The target was a bacterial phage tail assembly protein: MKESIQEIKLSEPLQFGTERIETLTFRKAKAKDFREMPITPNVGDLLNVAAKLTAQPYSVIDMLSPKDMAEVMKILGELMGDGPETGVKL

The starting nanobody, numbered sequentially along its chain, was: EVQLVESGGGTVQPGGSLRLSCEVSGTDIYKARSGWDRQAPGKQRELVATIINRNSKDYADSVKGRFAISRDKDKNTVYLEMNNLKPEDTAVYYCDVFRYDVDTGEFVHSWGQGTQVTVSS

The predicted pose of the binder on its target:
């Protein structure tokens, strides 16, 4: 795939103001998206990256259910690296 | 268990070059964010360079055009090529790897003990 755009359907949709959010869509990550990450990042730093990549307010990301949060973290991990199994072309 | 072993530090004159190496065991650096930080005496540790995949690298402004980060898949090693070194580059350089552990569902950050770089006439 040319873009590693990923979308998740929330198991527990969110309400933010008048907007109902049922999915999150992640754009392709770049090294600069992780620049603001401190040398020893915490969970809050990861949520900031997730908000950036989904174009959602931090407060929306902070309202995710534990199940949906786990899926978001998995996607953040997949966005770091060259791919799940190969990482590098032969 | 993840281990990082830095090497390649030393003393050079201004304008000189060094290549730092970070051999990583216990994880695949092609599935991780890798980077180099440095800390001069009495200063805060600062980010120097990072790489998250073959297409995306980032550098501190103070080293852009002089330093280059790279990786070697076969050796599972991260490099920092340092050119046109200046006295202000004097510091302990630390390699780090930040990755998601799919088995535990947690992010894990690992780094080495550092290698000294000294630039002086």

All structures and binding outcomes below were computed, not measured.

The first mutant combined S56D in CDR2 with G105A and F107L in CDR3. Binder S56 had touched target K30 and A31, G105 had no stable partner, and F107 had covered target L46, M73, L76, G77 and M80. With these mutations, binding was expected to persist about unchanged, and the starting design remained the baseline. D56 kept a hydrogen bond to the A31 backbone, while L107 reached only L46 and L76, suggesting that this nonpolar patch did not require an aromatic ring.

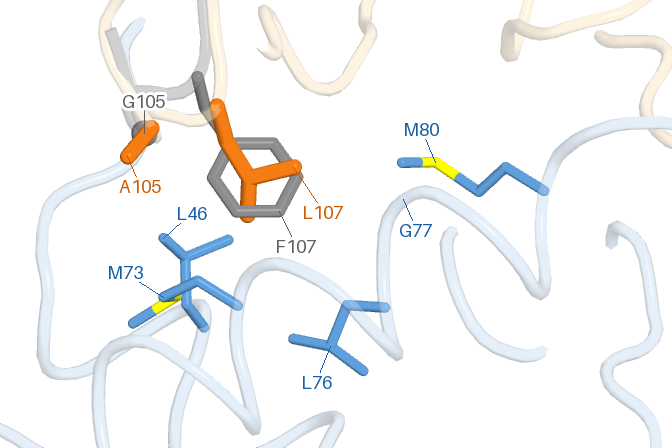
F107L and G105A near target L46, L76 and M80, with old side chains gray, new ones orange and target residues blue. Throughout, dashed lines are the polar contacts of just the one model drawn; some don't hold up in repeat predictions, and the text doesn't count them.

The next mutant carried R33N in CDR1, with Y100F and F107Y in CDR3. Binder R33 and F107 had both touched target M80, and Y100 had rested on target M73, K74 and G77. With these applied, predicted binding was greatly reduced. No reliable pose emerged, although burying a hydroxyl at binder position 107 may have been costly.

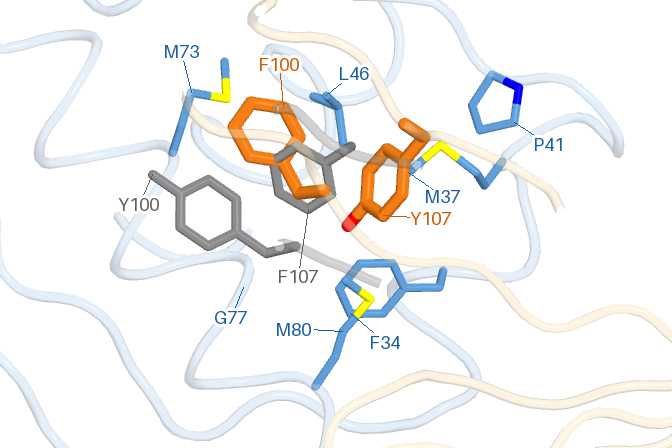
F107Y and Y100F, overlaid on the baseline pose, near target L46, M73 and M80.

Y30A, N53D, D58N and Y100W followed. Binder Y30 and N53 had touched target D82, D58 had formed a salt bridge with target R35, and Y100 had adjoined target M73. Set against the baseline, the mutant's computed binding was far inferior. Its placement was uncertain, but losing the salt bridge and putting an acid beside D82 were plausible penalties.

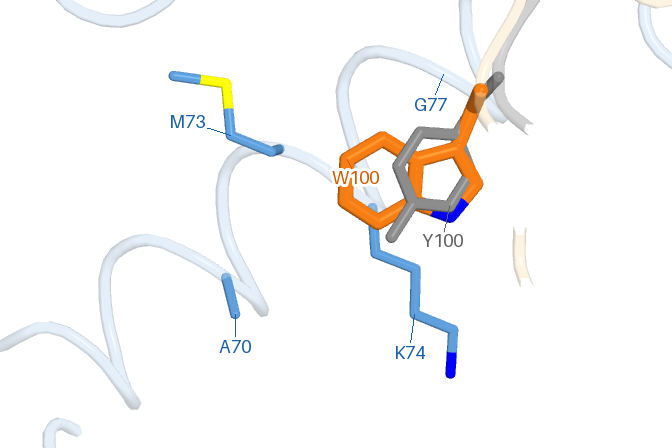
Y100W near target M73, K74 and G77.

D58W, Y100L and F107V replaced the binder's partner for target R35 and both rings on target M73. Predicted recognition of the target was much poorer than in the baseline. Contacts could not be assigned; the lost charge and smaller CDR3 side chains may both have contributed.

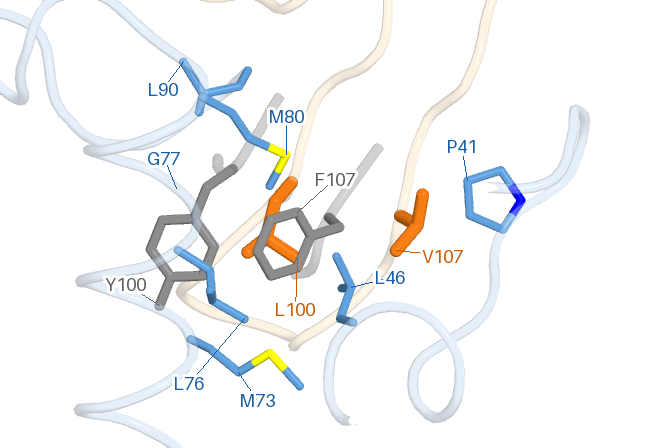
Y100L and F107V near target L46, M73 and M80.

Y30L, R33K, N53R and F107S altered binder residues contacting the target's M80–D82 stretch. When they were applied, binding was expected to weaken sharply. The model settled on no clear arrangement, but small, polar serine probably suited the nonpolar patch poorly.

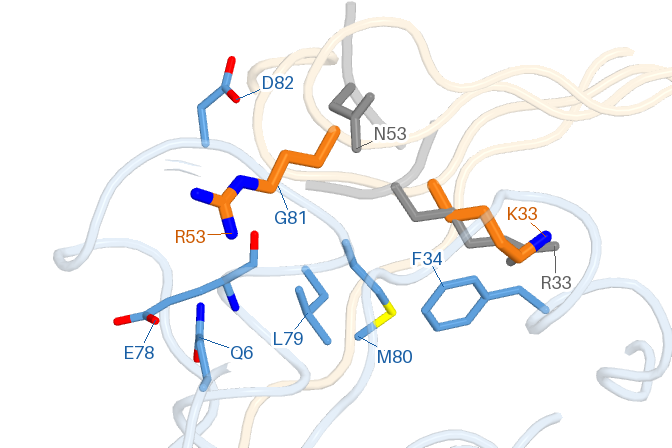
N53R and R33K near target M80, G81 and D82.

Another mutant combined T50S, F98L, Y100F and F107H. Binder T50 had grazed target A31, F98 had lain against target P41, L46 and M80, and the other two had shared target M73. Modelled binding was greatly reduced. With no dependable pose, disrupted hydrophobic packing by CDR3 was only a tentative explanation.

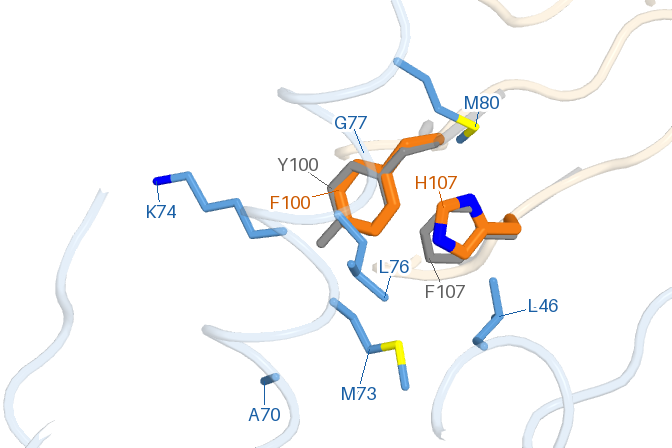
F107H and Y100F, overlaid on the baseline pose, near target L46, M73 and K74.

Y30A, I52V, R54S and D58N came next. Binder Y30 had touched target D82, I52 had sat against target A29–A31 and F34, and R54 and D58 had paired with target D82 and R35, respectively. Compared with the baseline, predicted binding was far inferior. The geometry was unresolved, though removing two salt bridges while shortening I52 could account for the loss.

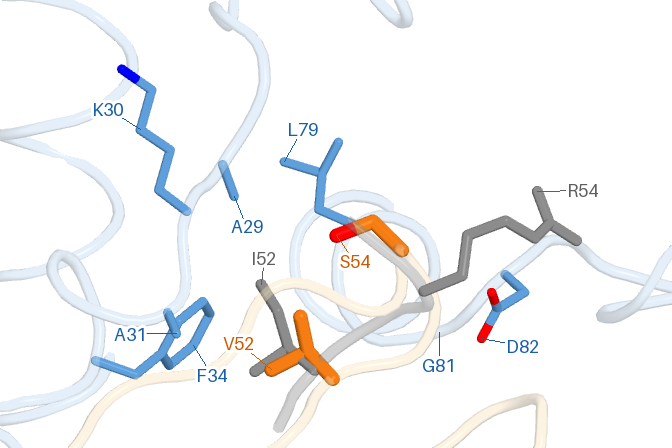
I52V and R54S, overlaid on the baseline pose, near target A31, F34 and D82.

Y30P, K31N, N53Y and F107Y changed binder residues along target M80–G83, which K31 had only brushed. Computed recognition was much poorer than in the baseline. No trustworthy pose resulted; proline may have distorted CDR1, or the tyrosines may have crowded the site.

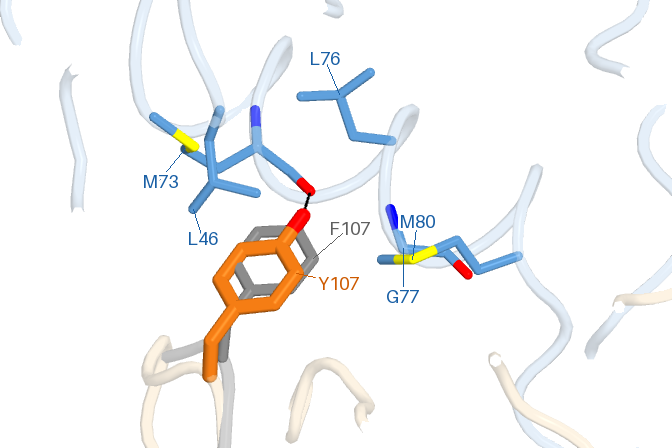
F107Y near target L46, L76 and M80.

I52L, R54Y and S56D all lay in CDR2, where I52 and S56 had touched target K30 and A31, and R54 had paired with target D82. When they were applied, binding was expected to strengthen, and this mutant became the baseline. L52 gained target M80 but lost a backbone hydrogen bond with target G81. Y54 exchanged the salt bridge for packing against target K28 and T86 and a hydrogen bond to the target's G83 backbone, while D56 still bonded to A31. Broader packing probably outweighed the lost charge pair, although no mutation was tested alone.

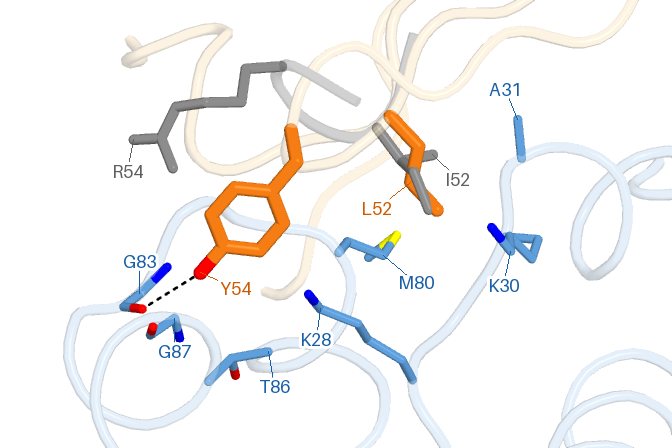
I52L and R54Y near target K28, M80, G83 and T86.

Y54F, Y100R, F107H and H109Q were made on this baseline. Binder Y54 had hydrogen-bonded to the target backbone at G83, as had H109 at P38 and I39, while Y100 and F107 had touched target M73. With these applied, predicted binding was greatly reduced. The new contacts were uncertain, but arginine and histidine likely matched the nonpolar surface poorly.

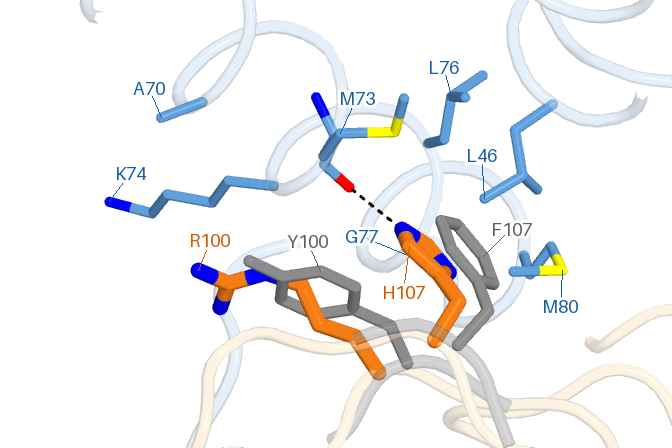
F107H and Y100R near target M73, K74 and L76.

N53G, F98L and F107L shrank three binder side chains on target M80; both phenylalanines had also touched target L46. Set against the baseline, computed binding was inferior. G53 retained a backbone hydrogen bond with M80, L98 reached only M80, and L107 only L46. Despite some gains elsewhere, binder R71 also lost its salt bridge with target D82. Thinner hydrophobic packing was a likely cause.

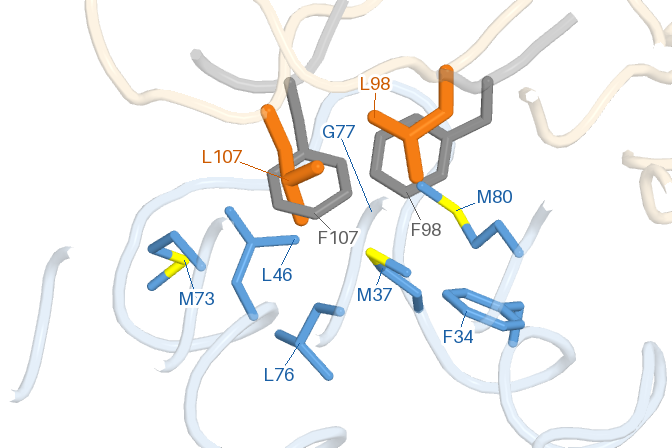
F107L and F98L near target M37, L46 and M80.

N53G and F107L were then combined with Y30G and H109K. Binder Y30 had bonded to the target backbone at D82, and H109 at P38 and I39. Predicted recognition improved over the baseline, and all four mutations were carried forward. G30, G53 and K109 kept hydrogen bonds to the target backbone at D82, M80 and I39, respectively. L107 touched target L46 and L76, and binder R33 gained target F34 and M80. The contrast with the preceding mutant suggested that keeping F98 mattered, although Y30G or H109K could also have been responsible.

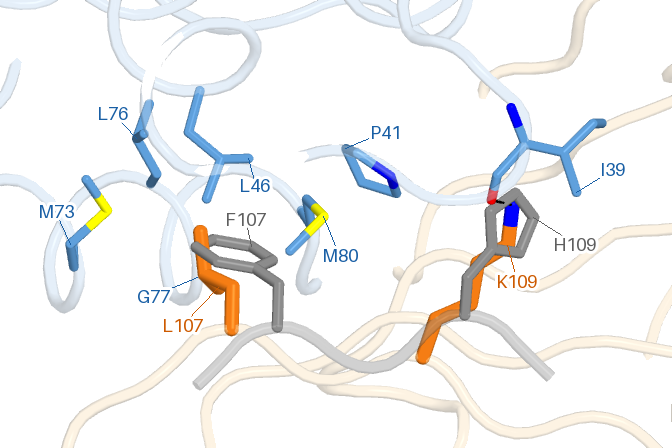
F107L and H109K near target I39, L46 and L76.

D28S, L52N, D58W and G105W followed. Binder L52 had lain against target F34 and M80, and D58 had paired with target R35, whereas D28 and G105 had made little or no contact. When these were applied, binding was expected to weaken sharply. No pose was reliable, but a polar residue at position 52 and the missing salt bridge were probable liabilities.

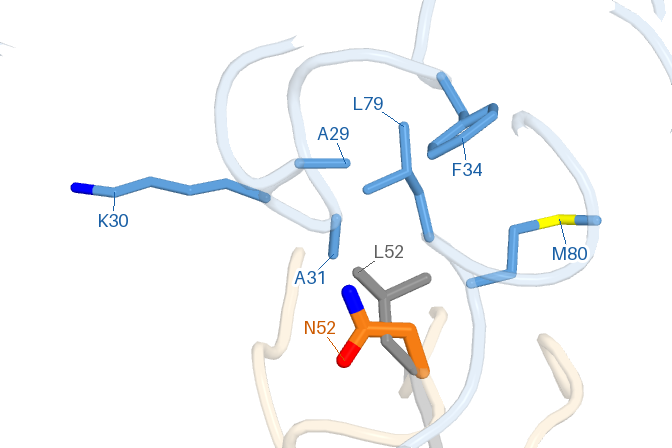
L52N, overlaid on the baseline pose, near target A31, F34 and M80.

The next mutant carried G30S, F98L and R99W. Binder G30 had bonded to target D82, F98 had spanned target M37, P41, L46 and M80, and R99 had skimmed M80. Modelled binding was greatly reduced. The complex was poorly defined, but the result again fitted a need for the ring at position 98.

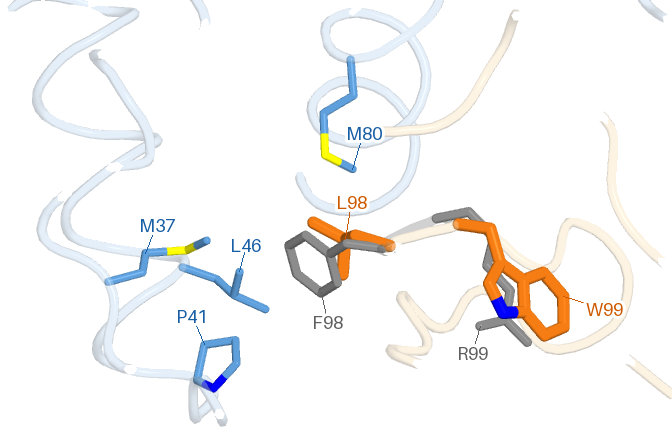
F98L and R99W, overlaid on the baseline pose, near target M37, P41, L46 and M80.

D28N, G53D and D58Y replaced, respectively, a binder residue without a stable partner, one bonded to target M80, and one paired with target R35. Against the baseline, predicted binding was far inferior. No clear placement emerged; aspartate near target D82 and loss of the R35 pairing may both have been unfavorable.

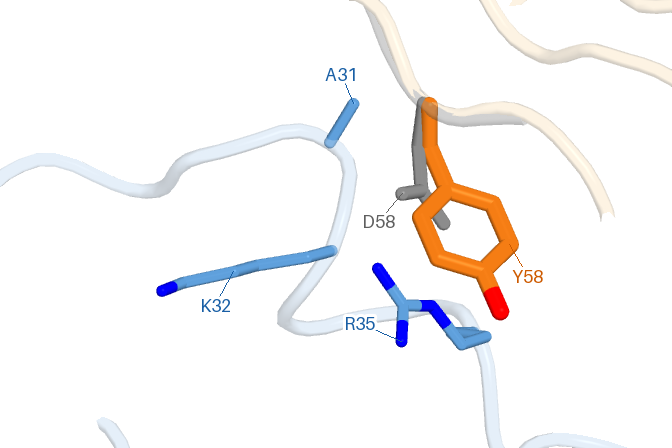
D58Y, overlaid on the baseline pose, near target A31, K32 and R35.

N55G in CDR2 was combined with T104L and G105A in CDR3. Binder N55 and T104 had made no lasting contact, and G105 had only grazed target M73. Computed recognition improved, making this mutant the baseline. None of the new residues touched the target consistently. Binder L107 gained target M80, perhaps through a change in loop shape, but the contacts otherwise left the improvement unexplained.

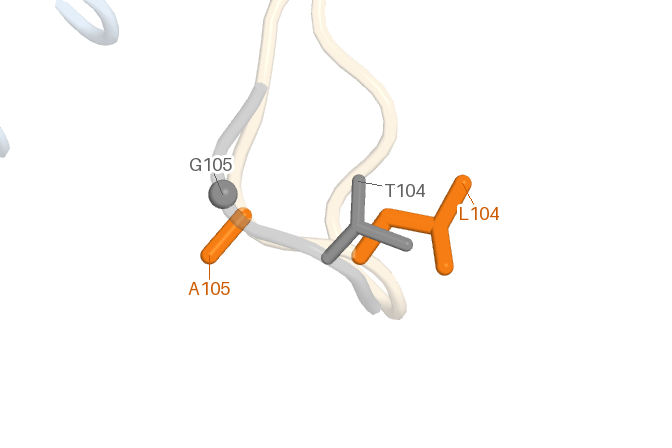
G105A and T104L, with no target residue close enough to draw.

Y54E, Y100F, L104T and K109F came next. Binder Y54 had touched target K28 and D82, Y100 target M73 and K74, and K109 the target's I39 backbone; L104 had no stable partner. When these were applied, binding was expected to weaken sharply. E54 lost K28 and lay against D82, F100 exchanged K74 for target L46, and F109 gave up the hydrogen bond to rest on target T40 and P41. Repulsion between the acids and lost hydrogen bonds probably contributed.

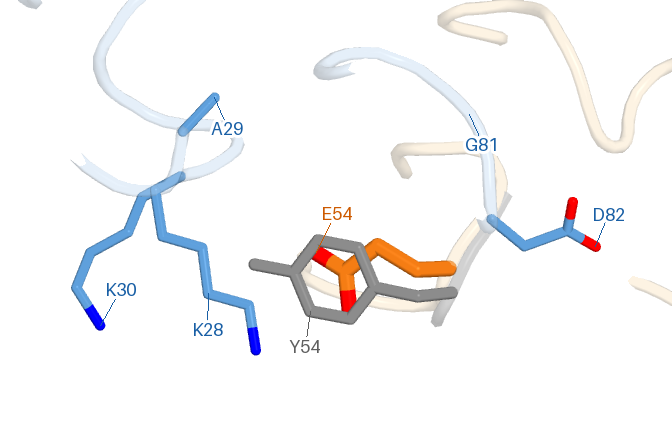
Y54E near target K28, A29, G81 and D82.

The best design carried Y30G, I52L, N53G, R54Y, N55G, S56D, T104L, G105A, F107L and H109K. Its interface was modelled with confidence, and its predicted binding was far better than that of the starting nanobody.

Its sequence was: EVQLVESGGGTVQPGGSLRLSCEVSGTDIGKARSGWDRQAPGKQRELVATILGYGDKDYADSVKGRFAISRDKDKNTVYLEMNNLKPEDTAVYYCDVFRYDVDLAELVKSWGQGTQVTVSS

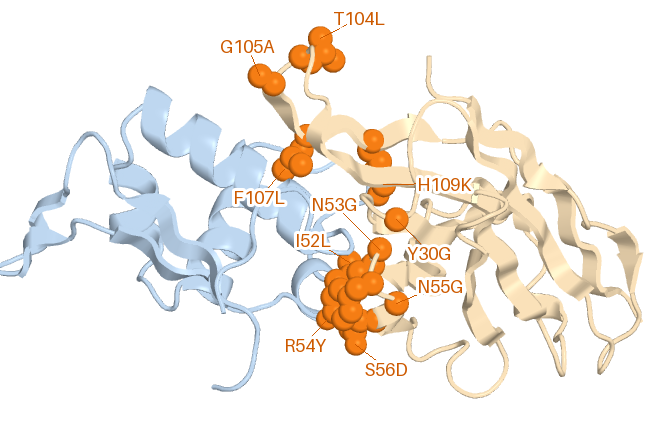
The final complex, with the target pale blue, the binder pale orange and side chains that differ from the start as orange spheres.

Overall, the predictions favored a binder whose CDR3 covered the target's nonpolar surface around L46, M73, L76 and M80, using phenylalanine at 98, tyrosine at 100 and leucine or phenylalanine at 107. In CDR2, they favored leucine at 52 against target F34 and M80, tyrosine at 54 against target K28 and D82, and aspartate at 58 opposite target R35. Glycine sufficed at binder positions 30 and 53, which bonded through their backbones, while lysine or histidine at 109 supplied a hydrogen bond to the target's I39 backbone.

The predictions argued against replacing binder D58, F98 or Y100, against valine or polar side chains at 52 and 107, and against acids at 53 or 54, close to target D82. Because every mutant carried several mutations, these preferences were inferred from combinations rather than established one position at a time.